# Minibinder design against a RelE/ParE family toxin

The target was a bacterial RelE/ParE family toxin from a type II toxin-antitoxin system.

Target sequence: MRILDAMYELRFDKNAENVYKKVEVNLVRRLNRCFEHLRENLYSHPNLKRLSGTLSGLYRCRVGDWRVIYEVVESEQVVNILQIVHRGSAYR

Starting binder sequence: MTEEEKEVEKQMNELLEKMAKTKDEKEMLKLMKEALEIMKKHKLTEEEIDNYWNLIVMAISPGDKFPEKVYDKLVDKLNKEIDEILKQ

All structures and effects described here were predicted by computation and assessed at the binding interface, not measured.

Step 1. S61G, in the binder's third helix, left predicted affinity about the same. It removed a small polar side chain, but neither version could be placed reliably on the target, so there were no contacts to compare. The starting design remained the reference.

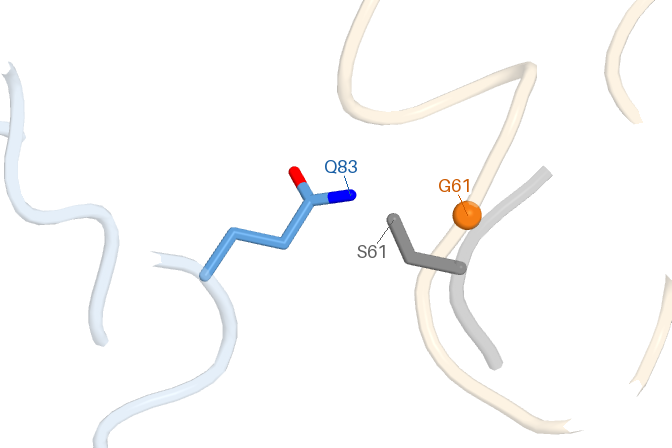
S61G near target Q83, with the old side chain in gray, the new one in orange and the target in blue. Only one of the repeated predictions is pictured each time, with dashes for its possible hydrogen bonds; some don't hold up in repeat predictions, and the text doesn't count them.

Step 2. With N54I, also in helix 3, predicted affinity rose sharply. The binder now took a defined position, with I54 against target L48, R60 and I69. A branched hydrocarbon probably suited the leucine, isoleucine and arginine stem of this patch better than a polar amide did. This design became the reference.

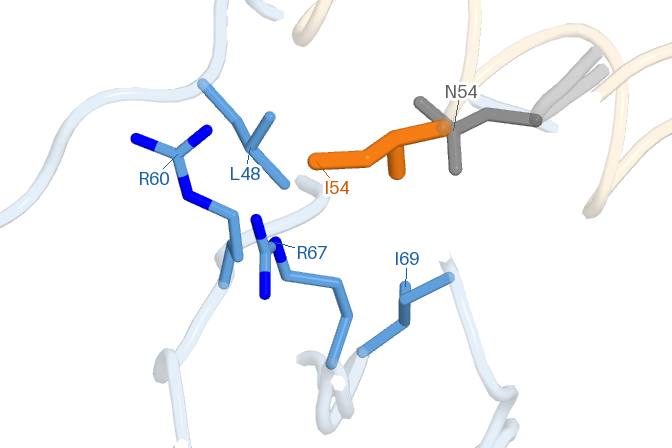
N54I with target L48, R60, R67 and I69.

Step 3. E9N, L55I and D83S, in helices 1, 3 and 4, together had a strongly negative predicted effect. Binder E9 and D83 had formed salt bridges with target K49 and R87 respectively, while binder L55 had touched target L51. The variant had no reliable placement and was dropped. Lost charge pairing may explain this, though the reshaped side chain at 55 could also have contributed.

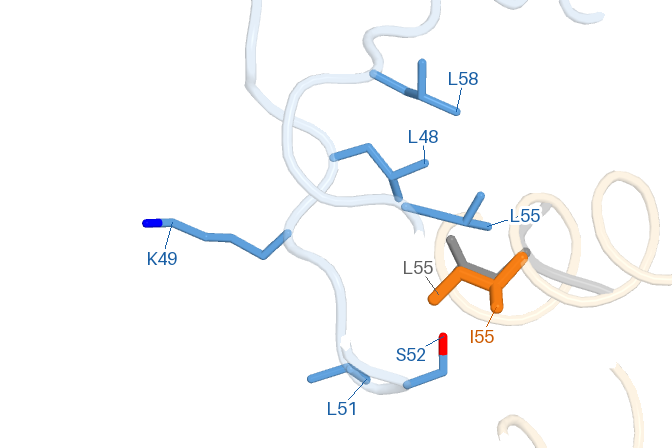
Binder L55I with target L48, K49, L51, S52, L55 and L58.

Step 4. W53Y, I54D and M58P were combined in helix 3, and predicted affinity fell steeply. In the reference, W53 lay against target R67, V85, H86 and R87, I54 covered the patch around target L48, and M58 met target L58, I69, L82 and Q83. No dependable binding mode remained, and the set was discarded. Burying a charge at 54 and breaking the helix with proline were both plausible causes.

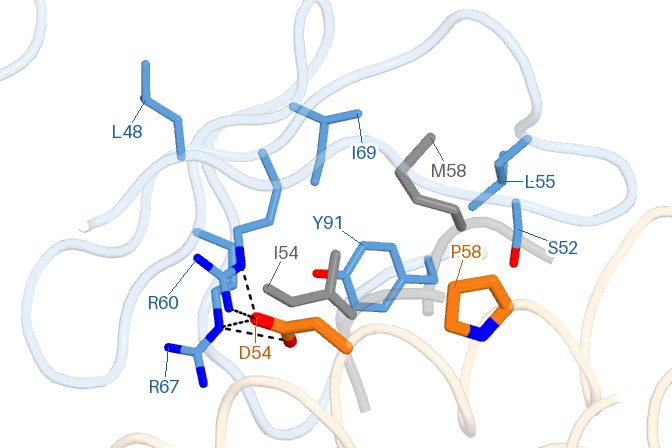
I54D and M58P with target residues including L48, L55, R60 and I69.

Step 5. The predicted effect of E17T, N51Y and Y71L, in helices 1, 3 and 4, was strongly negative. Binder E17 had hydrogen-bonded to target S52, N51 had grazed target N47, L48 and R60, and Y71 had brushed target Q83 and V85. These modest contacts did not reveal why the variant's placement became uncertain. The reference was retained.

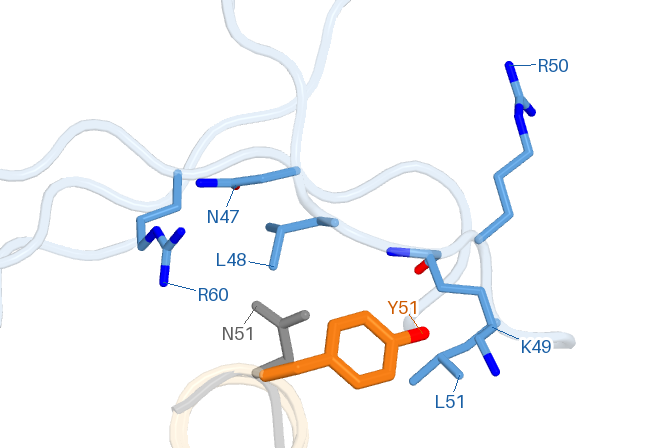
N51Y laid onto the earlier pose, with target N47, L48, K49, R50, L51 and R60.

Step 6. D50E, in helix 3, raised predicted affinity and was carried forward. Both acids formed salt bridges with target R60, R62 and R67, so the longer glutamate may simply have reached this arginine cluster more comfortably. Elsewhere, the backbone of binder S61 gained a hydrogen bond to target N15, while binder P62 lost its contact with that residue.

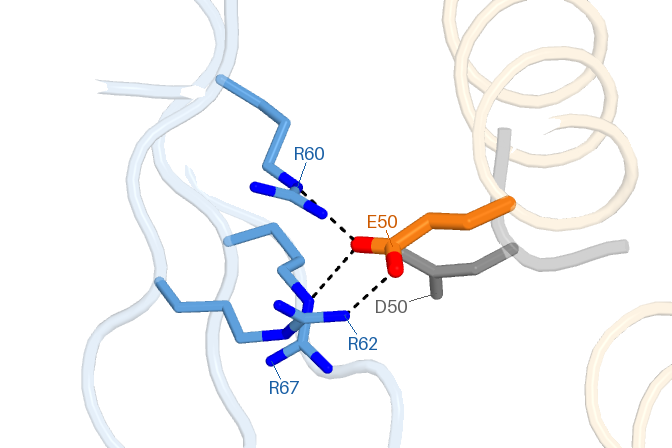
D50E with target R60, R62 and R67.

Step 7. After D83Y in helix 4, predicted affinity fell far below the reference. The aspartate had paired with target R87, whereas the tyrosine variant had no well-defined position on the target. A bulky, neutral ring was probably a poor replacement for that charge, and D83 was kept.

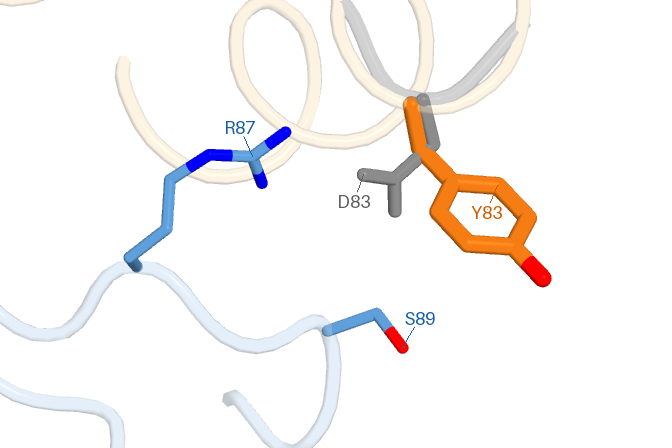
D83Y laid onto the earlier pose, with target R87 and S89.

Step 8. M1L at the N terminus, E50Q in helix 3 and G63I in a loop had a large negative predicted effect and were not adopted. Binder M1 had made no steady contact and G63 had only skimmed target N15, while E50 had engaged the arginine cluster. The variant could not be placed with confidence. Neutralizing E50 was the likeliest cause, although this step did not isolate it.

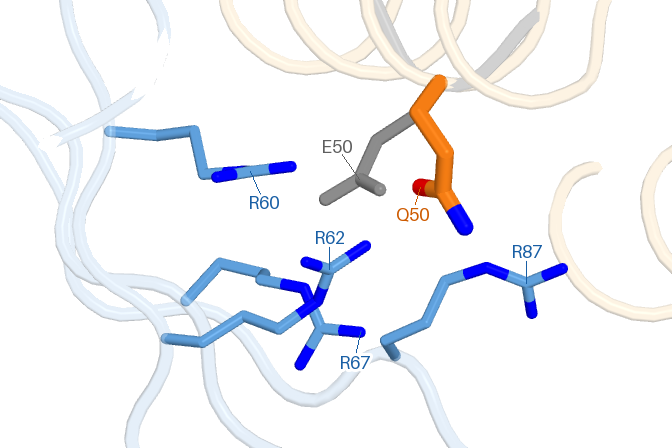
E50Q laid onto the earlier pose, with target R60, R62, R67 and R87.

Step 9. E50Q alone sent predicted affinity sharply down. The salt bridges to target R60, R62 and R67 gave way to a faint contact with R60. Glutamine has nearly the shape of glutamate, which pointed to negative charge as the essential property here. The reference kept E50.

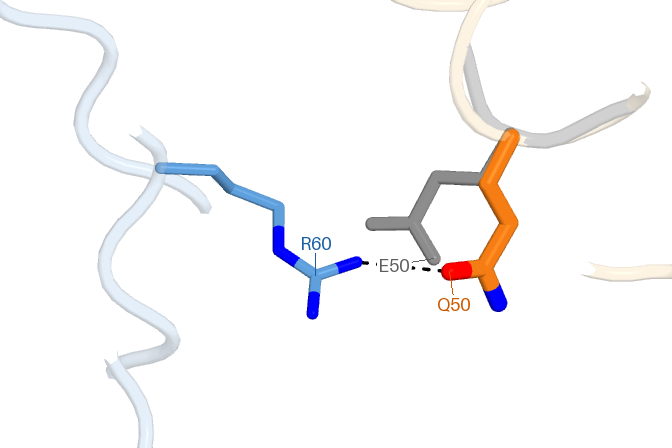
E50Q with target R60, the old binder laid onto the new pose.

Step 10. With E9Y in helix 1 and E50D and Y52Q in helix 3, predicted affinity fell. The binder shifted, positions 9 and 52 lost their packing against target L51, and D50 kept a salt bridge only to target R62. The shorter acid's poorer showing agreed with step 6, but the lost packing could also have mattered. None of these substitutions was kept.

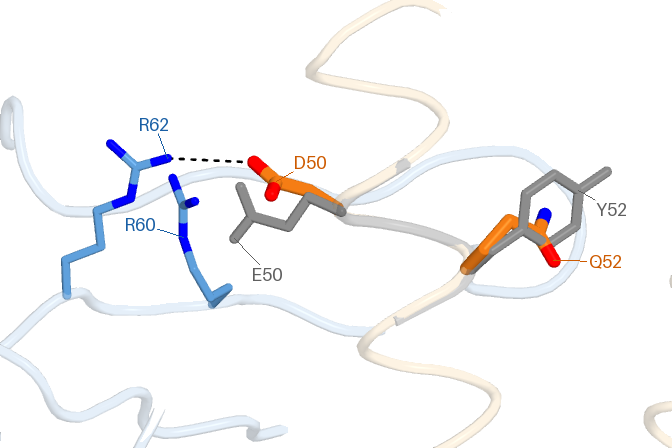
E50D and Y52Q with target R60 and R62, the old binder laid onto the new pose.

Step 11. W53F, in helix 3, had a positive predicted effect and entered the reference. The smaller ring still lay against target V85 and R87 but gave up target R67, against which binder E50 now packed. Binder Y71 and N79 gained hydrogen bonds to target Q83 and R87 respectively. Trimming the ring may have let these neighbors settle closer.

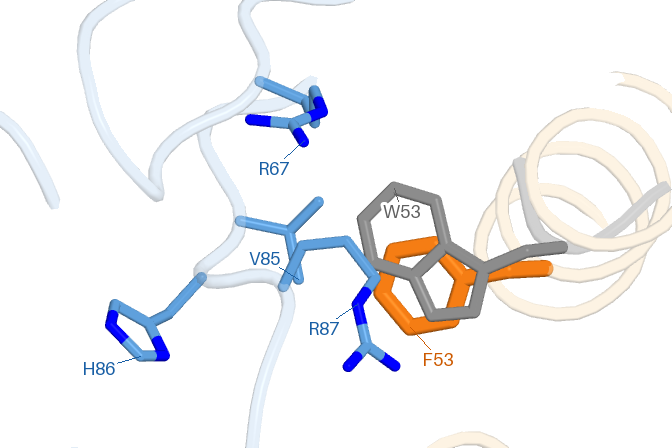
W53F with target R67, V85, H86 and R87.

Step 12. E17D, M28L and E47Q, in helices 1, 2 and 3, raised predicted affinity and were all carried forward. Neither E17 nor E47 had a steady contact in the reference. D17 formed a salt bridge with target R50 and a hydrogen bond to the backbone of target T54, while Q47 lightly touched target P46 and R60. Position 28 stayed out of steady contact. Binder N13 and L16 gained packing against target R50, and A20 against target T54, although E50 lost its packing against target R60. Closer engagement of helix 1 was a plausible explanation, but no substitution was tested alone.

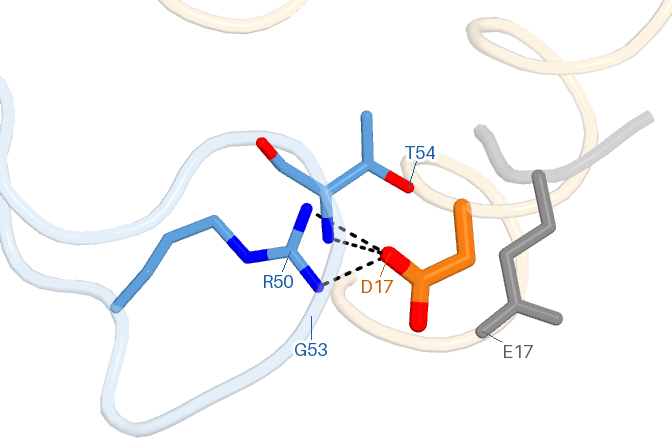
E17D with target R50, G53 and T54.

Step 13. For D83L, in helix 4, the predicted effect was strongly negative. D83 had combined a salt bridge to target R87 with hydrogen bonds to the backbone and side chain of target S89. A leucine side chain can supply neither kind of interaction, which probably explained why no reliable pose emerged. The reference stood.

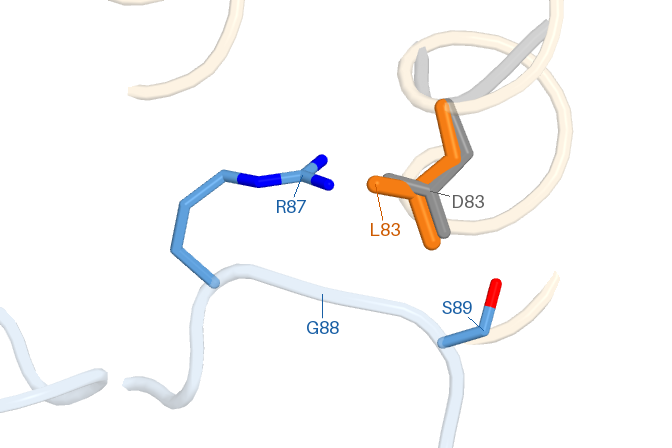
D83L laid onto the earlier pose, with target R87, G88 and S89.

Step 14. V57N, in helix 3, caused a large fall in predicted affinity and was set aside. N57 still touched target V85 and even gained a hydrogen bond from its backbone to target Q83. However, binder N13, A20 and E50 lost their packing against target R50, T54 and R67 respectively. A polar amide beside the target's valine may have unsettled the wider fit.

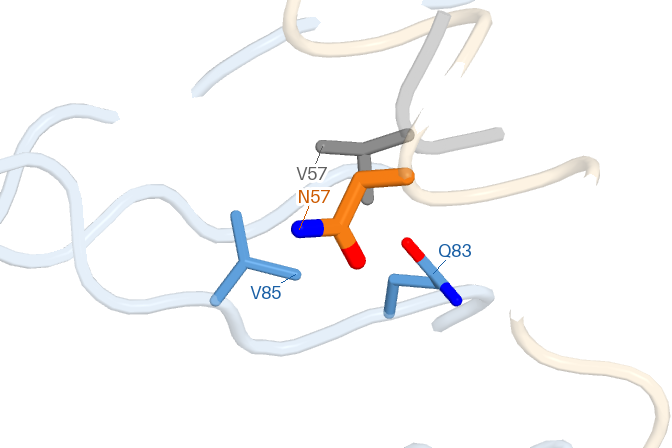
V57N with target Q83 and V85.

Step 15. F53W restored the original residue in helix 3, and predicted affinity fell steeply. Tryptophan regained contact with target R67 while keeping V85 and R87, but binder N13, L16 and A20 lost their packing around target R50 and T54. As in step 11, the larger ring appeared to cost contacts elsewhere. F53 stayed.

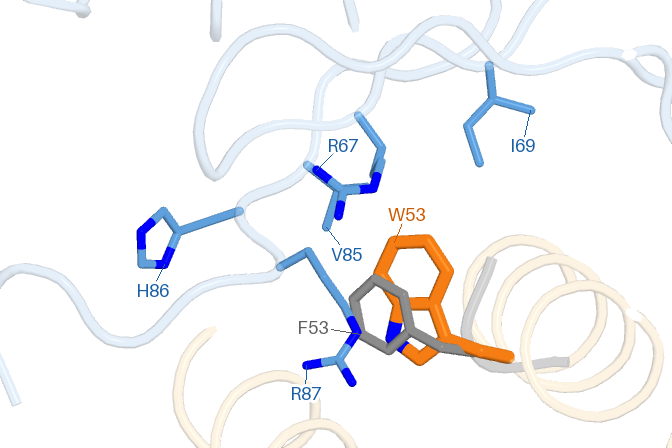
F53W with target R67, I69, V85, H86 and R87.

Step 16. D17L in helix 1, with Y71W and D83T in helix 4, had a strongly negative predicted effect. L17 traded its polar contacts for packing against target T54, and W71 exchanged a hydrogen bond to target Q83 for packing against Q83 and V85. T83 hydrogen-bonded to target R87 but lost the salt bridge and the bonds to target S89. Binder E50 gained packing and a salt bridge with target R87, while N13, L16 and A20 lost packing. The new contacts apparently could not offset the losses, and the reference was unchanged.

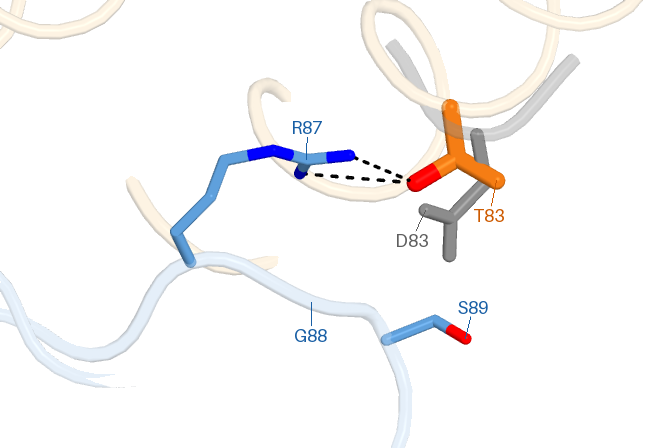
D83T with target R87, G88 and S89.

The best design was the reference from step 12, carrying E17D, M28L, E47Q, D50E, W53F and N54I. Its interface was confidently modelled, and its predicted affinity was far above that of the start.

Final binder sequence: MTEEEKEVEKQMNELLDKMAKTKDEKELLKLMKEALEIMKKHKLTEQEIENYFILIVMAISPGDKFPEKVYDKLVDKLNKEIDEILKQ

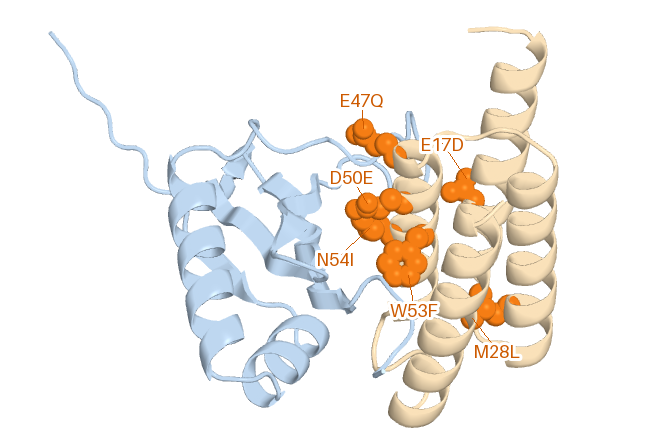
The final complex, with the target in pale blue, the binder in pale orange and side chains that differ from the start as orange spheres.

The predictions favored a binder with a nonpolar center on helix 3: isoleucine at 54 against target L48 and I69, phenylalanine at 53 and valine at 57 against target V85, with binder L55 and M58 extending the patch. Around it, they favored acids facing the target's arginines: glutamate at 50 for R60, R62 and R67, and aspartate at 83 for R87 and neighboring S89. Aspartate at 17 paired with target R50, though its contribution, like those of binder L55 and M58, was never isolated. The predictions argued against removing the charge at 50 or 83, placing polar side chains at 54 or 57, and enlarging the ring at 53 to tryptophan.